Student: The target is a helix-turn-helix transcriptional regulator from uncultured Acetatifactor sp., possibly just one domain of it: MLQICEKIFGCTFSQLLNQIRFQKAHLFLKNSSLTVNQISKMLGYENPENFMWVFKKIHKMTPSQYRELYHGKTGEERPS

The starting minibinder is: SMSLKEAAQKLVNYFVLVSAGDEEEAERLLNEIMEFAKDPENKKELRKALKILRKVLKKLPDPNKDRIYRYFRKFL

Folding the sequences together gives this model.
């Protein structure tokens, strides 16, 4: 069996697909106001619960928590 | 100098950035990829990477996949 994907990308086909999905999720969460539902559809998940489950399994937090991390840096309780 | 693995990763990153609407960074990556592809052997190997990436992109409901594929097919 030819392992051309592993030779060129250093990962399996499935790993590459997952990498792309999570890179897109990262950018959508960081750079846009797209809802989790919209993001899940753009990544090919049938419903947002599936996306949230896989995302949490990999990143150990929800997509909403992840977005908060990049926009507010864990948010201060006080202003400033 | 950039390796094939790095260039192939930049090809992936280009797709992701275009899909997310970050055209300025995507253009930067494109320039780096095209510079790597000036070497005929590098260009040949990037064609293999593009074919694999095309198969991966078919698994995604991404409206930009045909545009991105056609763009690189013109140059590689």
């Amino acid at each position: 069996m030819l392992q051309i994907c592993e030779k060129i990308f250093g990962c399996t086909f499935s790993q590459l697909l997952n990498q792309i999905r999570f890179q897109k999720a990262h950018l959508f969460l960081k750079n846009s106001s797209l809802t989790v539902n919209q993001i899940s559809k753009m990544l090919g998940y049938e419903n947002p619960e599936n996306f949230m489950w896989v995302f949490k399994k990999i990143h150990k937090m929800t997509p909403s928590q992840y977005r908060e991390l990049y926009h507010g840096k864990t948010g201060e309780e006080r202003p400033s | 100098s950039m390796s094939l693995k790095e260039a192939a990763q930049k090809l992936v990153n280009y797709f992701v950035l275009v899909s997310a609407g970050d055209e300025e960074e995507a253009e930067r990556l494109l320039n780096e990829i095209m510079e790597f592809a000036k070497d005929p052997e590098n260009k040949k190997e990037l064609r293999k990477a593009l074919k694999i990436l095309r198969k991966v992109l078919k698994k995604l409901p991404d409206p930009n996949k045909d545009r991105i594929y056609r763009y690189f097919r013109k140059f590689l």

Tutor: Every structure and outcome here comes from computer prediction, with nothing measured in the lab.

Student: What happens with aspartate in place of the binder's Ser19 and phenylalanine in place of its Val56?

Tutor: The mutant is predicted to bind far worse, so the starting design remains our baseline. Ser19 only grazes the target, but Val56, on the binder's third helix, nestles among target Phe13, Leu16, Leu17 and Ile20. An aromatic ring may crowd that hydrophobic patch, though the mutant has no reliable placement to inspect.

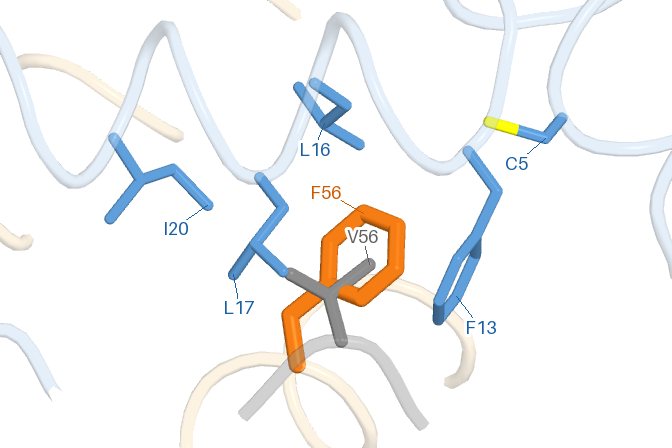
Phenylalanine in place of Val56 near target Phe13, Leu16, Leu17 and Ile20, with the old side chain gray, the new one orange and target residues blue. Dashes in these pictures mark polar contacts in a single prediction; the text goes by what most predictions agree on, which may be fewer bonds.

Student: What about lysine in place of Gln9 and glycine in place of Val16, on the binder's first helix?

Tutor: That is computed to be unfavorable. Lysine loses glutamine's hydrogen bond to target Gln19, and glycine gives up valine's packing against target Gln23 and Lys24. Glycine also tends to loosen helices, so either mutation could be responsible.

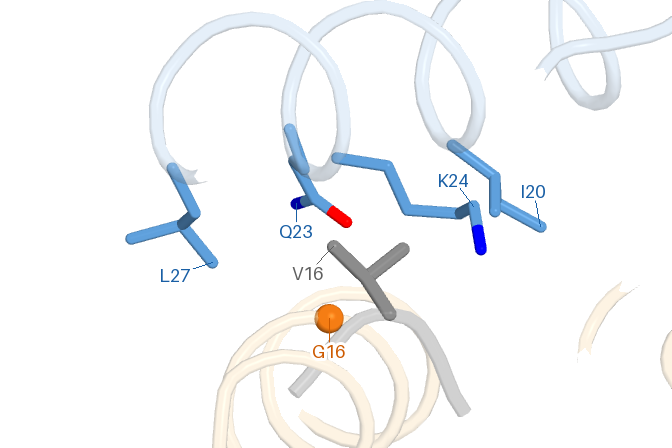
Glycine in place of Val16, near target Gln23, Lys24 and Leu27.

Student: And tyrosine in place of Phe15, arginine in place of Lys55 and isoleucine in place of Leu60?

Tutor: This mutant is predicted to bind better and becomes the baseline. Phe15 has no consistent contact, whereas tyrosine lies against target Ile20 and Lys24 and hydrogen-bonds to the lysine, presumably through its added hydroxyl. Arginine keeps target Phe13 and also reaches Met1. Isoleucine, in the loop after the third helix, keeps target Leu17 and trades Arg21 for hydrophobic Ile20 and Leu43. Any of these could contribute.

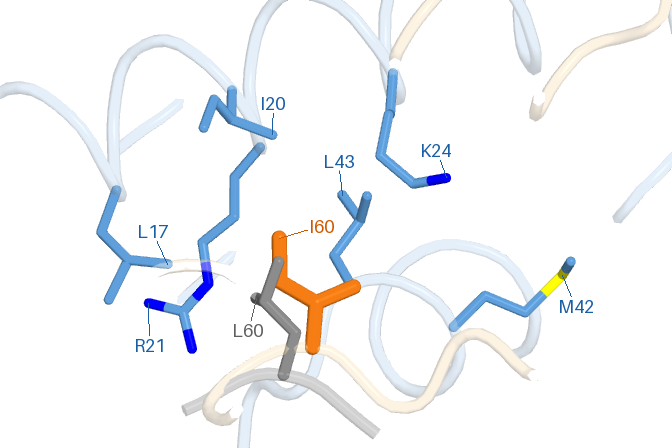
Isoleucine in place of Leu60, among target Leu17, Ile20, Arg21 and Leu43.

Student: How about valine in place of Ser19, glutamine in place of Lys48 and proline in place of Ile52?

Tutor: The combination is computed to be highly unfavorable, with no dependable bound arrangement. In the baseline, Ser19 hydrogen-bonds to target Lys24, which a valine side chain cannot do, and Lys48 merely brushes target Ile8. Ile52 sits against target Ile4, Cys5 and Phe9, where proline could both disrupt the binder's helix and remove packing.

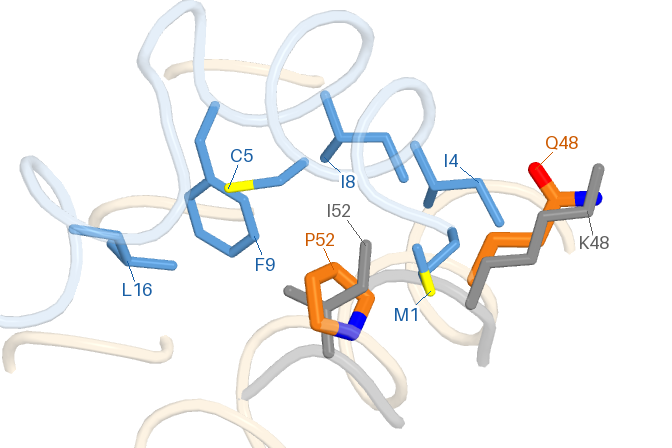
Proline in place of Ile52 and glutamine in place of Lys48, near target Ile4, Cys5, Ile8 and Phe9.

Student: Suppose the binder has glycine in place of Leu4, leucine in place of Ala8 and isoleucine in place of Leu17?

Tutor: It is predicted to bind worse. Glycine loses leucine's packing on target Ile8, while position 17 stays marginal. Leu8 adds target Leu16 to alanine's contact with Phe9, but binder Val12 slips off target Phe9 and binder Asn13 loses its hydrogen bond to target Gln23. The first helix may be seated differently.

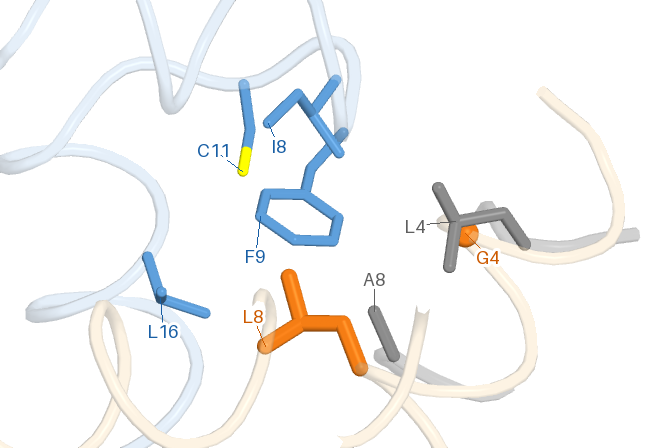
Leucine in place of Ala8 and glycine in place of Leu4, near target Ile8, Phe9 and Leu16.

Student: What of aspartate in place of Ser19 with lysine in place of Val56?

Tutor: Binding is predicted to be much worse, and no trustworthy pose emerges. Aspartate could in principle pair with target Lys24, serine's partner, but lysine brings a charge to valine's spot against target Phe13, Leu16 and Leu17. Burying it there is probably costly.

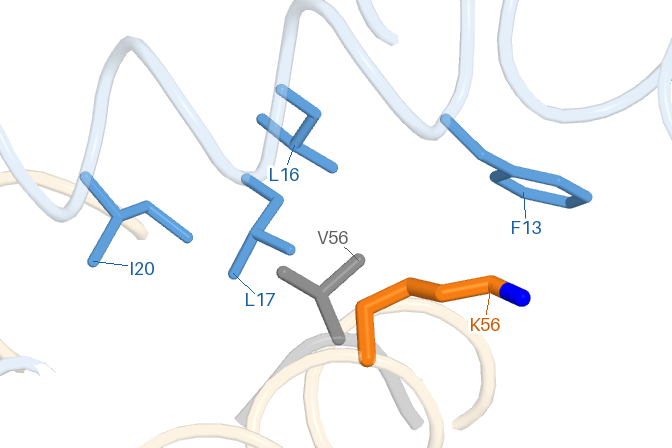
Lysine in place of Val56, facing target Phe13, Leu16, Leu17 and Ile20.

Student: And serine in place of Asn13, leucine in place of Val56 and valine in place of Pro61?

Tutor: These are computed to be unfavorable together. The shorter serine loses the hydrogen bond to target Gln23. Leucine keeps valine's partners and adds target Ile20, but binder Leu57 loses that same residue. Val61 gains a backbone hydrogen bond with target Met42 while giving up proline's contact with target Gly44. The gains apparently fail to cover the losses.

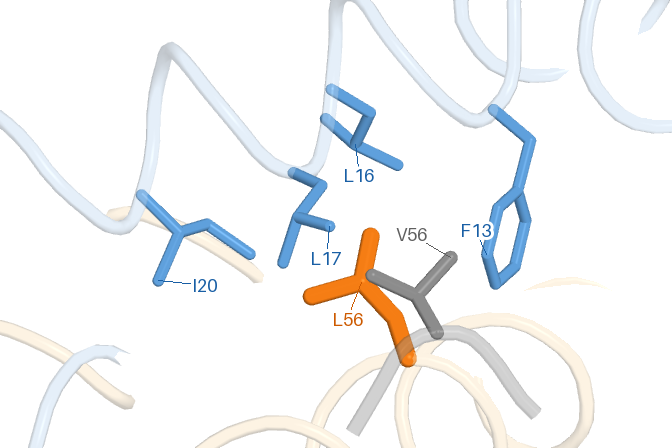
Leucine in place of Val56, against target Phe13, Leu16, Leu17 and Ile20.

Student: What does leucine in place of Ala20 do, alongside isoleucine in place of Asp62?

Tutor: The mutant is predicted to bind worse. Leucine simply touches target Leu27, as alanine does. Isoleucine rests against target Lys24 but cannot form aspartate's salt bridge, and binder Tyr15 loses its contacts too. That suggests the target's lysine needs polar partners.

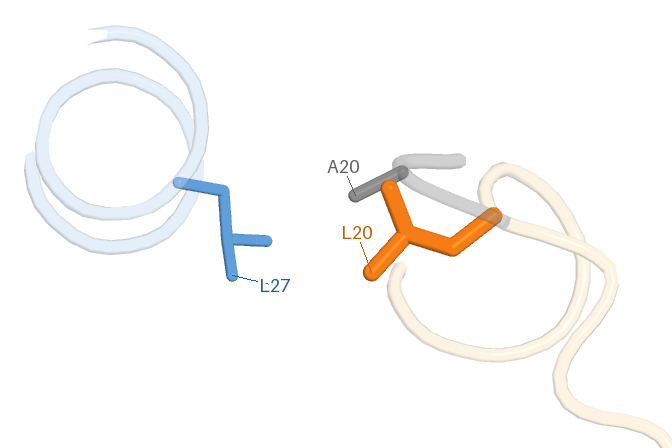
Leucine in place of Ala20, beside target Leu27.

Student: How about leucine in place of Ala49 and lysine in place of Val56?

Tutor: That is computed to be strongly unfavorable, leaving no credible pose. Ala49 lies against target Phe9, where leucine may not fit. Lysine at 56 has now accompanied a large predicted loss with different partners, which points toward the charge on the hydrophobic patch.

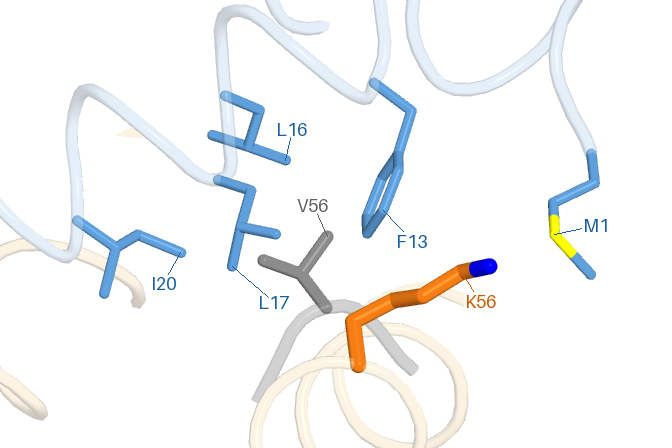
Lysine in place of Val56, near target Phe13, Leu16, Leu17 and Ile20.

Student: And serine in place of Glu23 with histidine in place of Lys59?

Tutor: The pair is computed to be favorable and joins the baseline. Position 23, on the binder's second helix, has no lasting contact either way. Histidine keeps lysine's contact with target Leu17 and adds Phe13, plausibly because a ring suits that surface, while binder Ile60 gains target Arg21 and Lys24. An indirect contribution from serine remains possible.

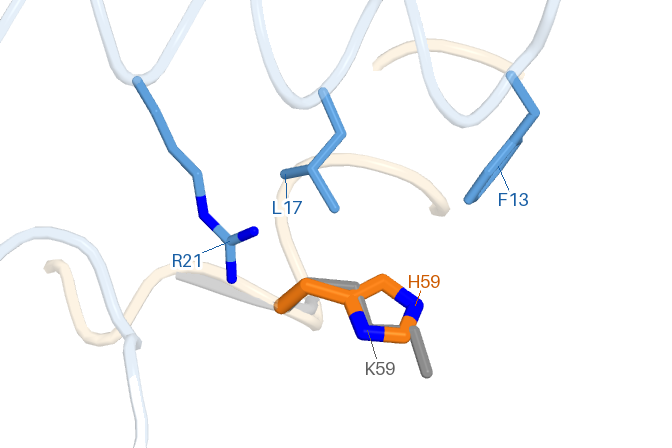
Histidine in place of Lys59, near target Phe13, Leu17 and Arg21.

Student: What about tryptophan in place of Tyr15 and methionine in place of Leu53?

Tutor: This one is predicted to bind worse. Tryptophan keeps neither tyrosine's packing on target Ile20 and Lys24 nor its hydrogen bond, and methionine loses leucine's faint touch on target Ile20. Like the original phenylalanine, tryptophan suggests that an aromatic ring alone is insufficient here.

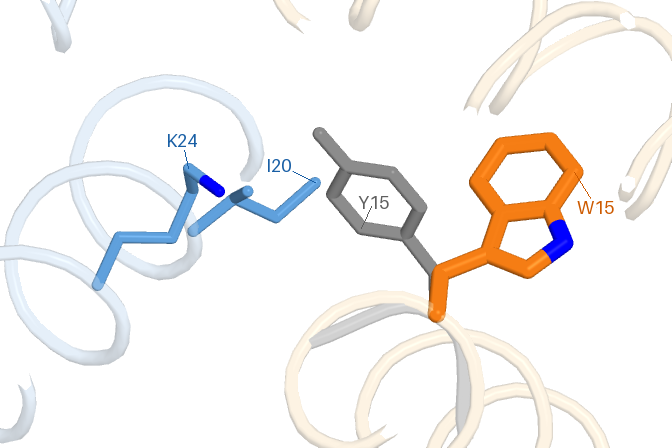
Tryptophan in place of Tyr15, near target Ile20 and Lys24.

Student: And methionine in place of Gln9 with glutamate in place of Tyr15?

Tutor: They are computed to be unfavorable. Methionine cannot keep the hydrogen bond to target Gln19. Glutamate exchanges tyrosine's contacts for a salt bridge with target Lys24, but binder Asp62 loses its own, and positively charged binder Arg67 ends up near that lysine. The bridge seems merely relocated, at the expense of packing.

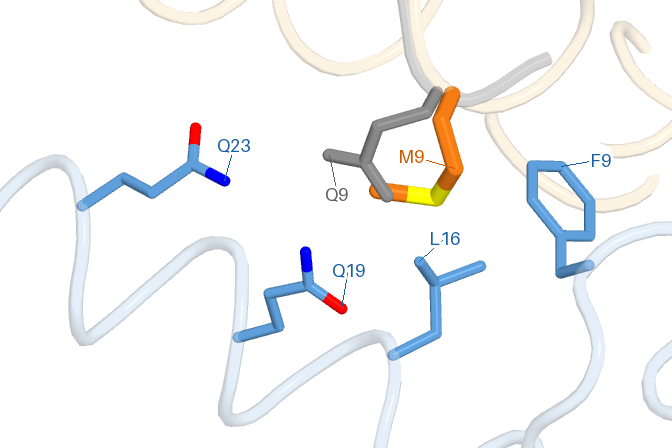
Methionine in place of Gln9, near target Phe9, Leu16 and Gln19.

Student: Suppose we take glutamine in place of Leu4, isoleucine in place of Val12 and glutamate in place of Asp62?

Tutor: Predicted binding is worse. Isoleucine adds target Leu16 to valine's Phe9 and Ile20, and glutamate preserves the salt bridge. Polar glutamine, however, loses target Ile8, a plausible cost, though binder Lys5 and Ile60 also shed contacts.

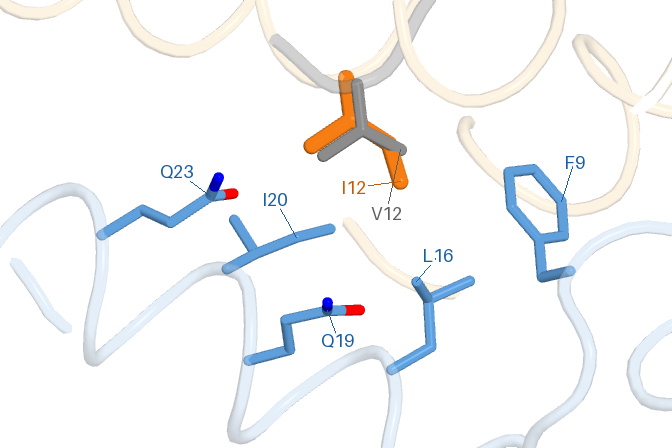
Isoleucine in place of Val12, among target Phe9, Leu16 and Ile20.

Student: What happens with arginine in place of Ile52 and methionine in place of Val56?

Tutor: The mutant is predicted to bind far worse. Methionine retains valine's partners, but arginine holds only target Phe9, losing Ile4 and Cys5, and binder Leu4 and Ile60 lose packing as well. A long, charged side chain probably suits this nonpolar corner poorly.

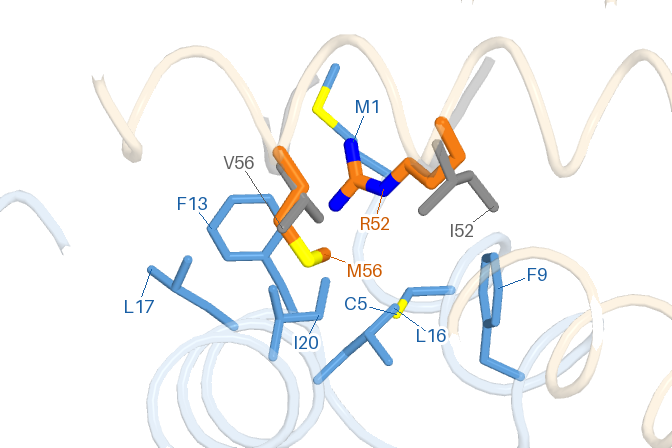
Arginine in place of Ile52 and methionine in place of Val56, near target Cys5, Phe9, Phe13 and Leu16.

Student: And histidine in place of Gln9 with tryptophan in place of Val56?

Tutor: That is computed to be very unfavorable. Histidine keeps the hydrogen bond to target Gln19 and adds one to the backbone of target Phe9. Tryptophan trades target Leu16 for Ile20, while binder Tyr15 loses packing on target Lys24 and binder Ser19 loses its hydrogen bond there. The bulky ring may wedge the surfaces apart.

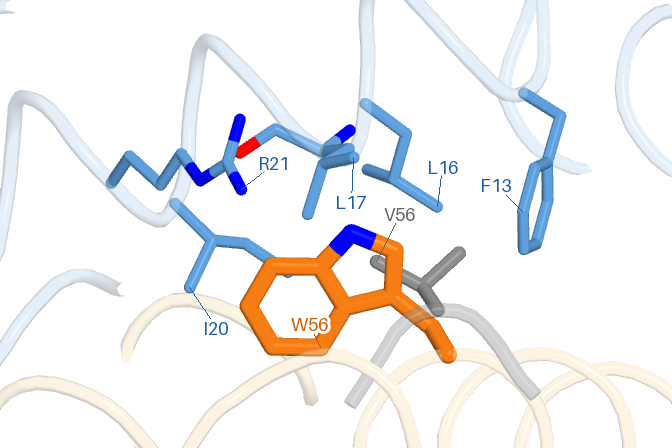
Tryptophan in place of Val56, near target Phe13, Leu16, Leu17 and Ile20.

Student: How about isoleucine in place of Leu4 and alanine in place of Lys65?

Tutor: This mutant is predicted to bind better, making it the baseline. Isoleucine meets target Ile8 just as leucine does, and position 65, on the fourth helix, stays out of steady contact, so the local contacts don't explain the gain. Elsewhere, the backbone of binder His59 now hydrogen-bonds to target Arg21, and binder Ile60 packs against target Leu43.

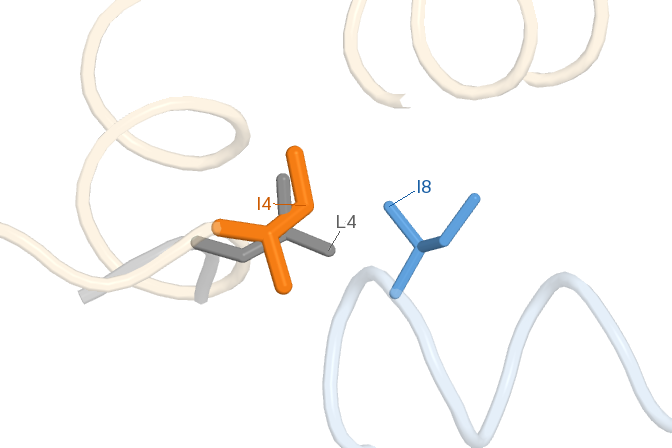
Isoleucine in place of Leu4, beside target Ile8.

Student: What of glutamate in place of Ala8, lysine in place of Glu45 and tyrosine in place of Ile60?

Tutor: Together they are computed to be highly unfavorable, with no convincing placement. Glu45 is peripheral, but Ala8 lies against target Phe9, an awkward spot for a charge. Ile60 fits among target Leu17, Ile20, Arg21, Lys24 and Leu43, where tyrosine may be too large.

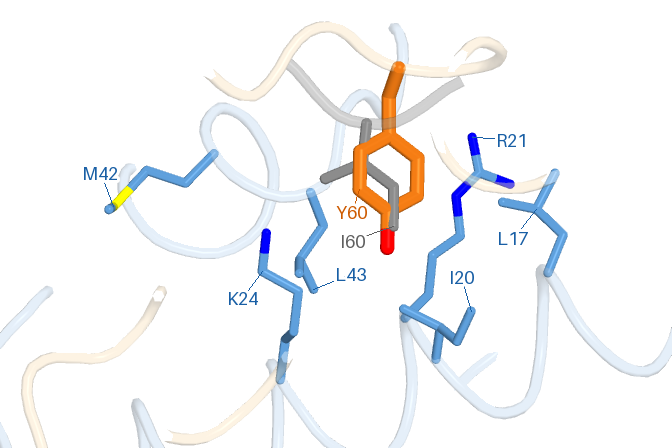
Tyrosine in place of Ile60, near target Leu17, Ile20, Arg21, Lys24 and Leu43.

Student: And methionine in place of Ile52 with phenylalanine in place of Ile60?

Tutor: Binding is predicted to be far worse. Both keep their old partners, and methionine even adds target Met1 and Phe13. Yet binder Arg55 leaves target Phe13, and the hydrogen bonds from binder Ser19 and His59 disappear. Altered shapes may disturb the fit, though the contacts hardly explain so large a drop.

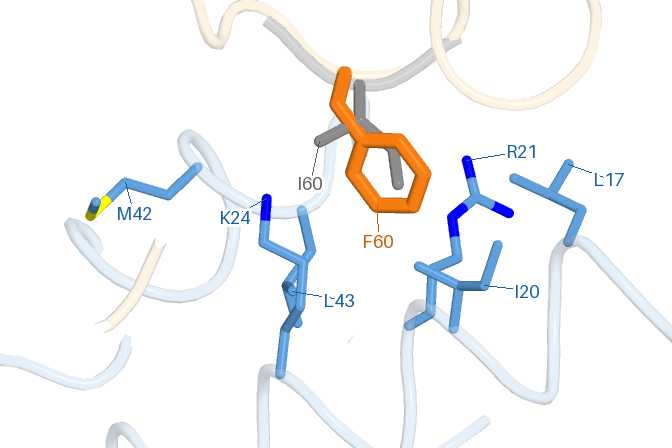
Phenylalanine in place of Ile60, among target Leu17, Ile20, Arg21, Lys24 and Leu43.

Student: What about valine in place of Lys5 and isoleucine in place of Leu57?

Tutor: The pair is computed to be unfavorable. Valine keeps target Phe9 but loses Gly10, isoleucine loses target Ile20, and binder Tyr15 comes away from target Lys24. Side chains that branch close to the backbone may lack the reach needed here.

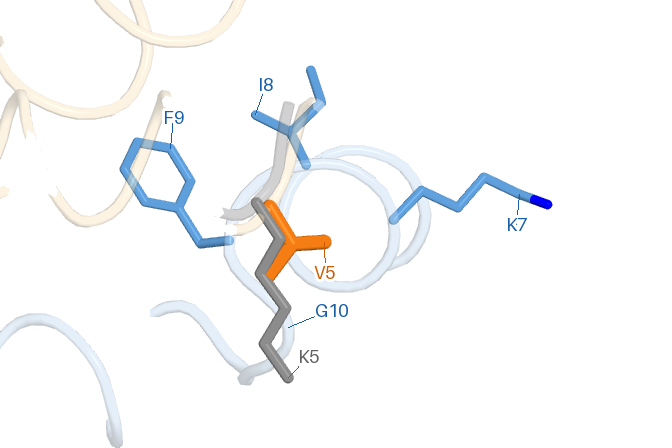
Valine in place of Lys5, near target Phe9 and Gly10.

Student: Which design comes out best overall?

Tutor: The current baseline, which carries Ile4, Tyr15, Ser23, Arg55, His59, Ile60 and Ala65. It is predicted to bind far better than the start, with a confidently modelled interface: SMSIKEAAQKLVNYYVLVSAGDSEEAERLLNEIMEFAKDPENKKELRKALKILRRVLKHIPDPNADRIYRYFRKFL

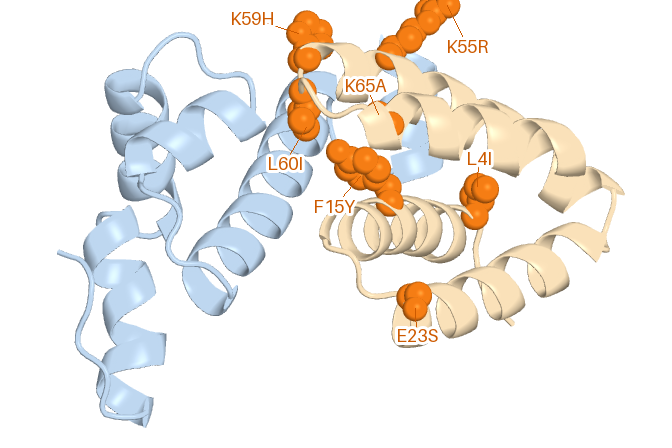
The whole final complex, with the target pale blue, the binder pale orange and side chains that differ from the start as orange spheres.

Student: So what does this target want from a binder?

Tutor: The predictions favor closely fitted nonpolar side chains over its hydrophobic face. Binder Ile4, Ala8, Val12, Ala49 and Ile52 cover the region around target Ile8 and Phe9. Binder Val56, Leu57 and Ile60 continue across target Phe13, Leu17 and Ile20, flanked by binder Arg55 and His59.

At the edge, they favor polar partners: binder Gln9 for target Gln19, binder Asn13 for target Gln23, and binder Tyr15, Ser19 and Asp62 around target Lys24.

Mutations always came in groups, so individual effects remain inferences. Still, the predictions argue against charges at binder positions 8, 52 and 56, anything larger than valine at 56, aromatic rings at 60, and glycine or proline in the contacting helices.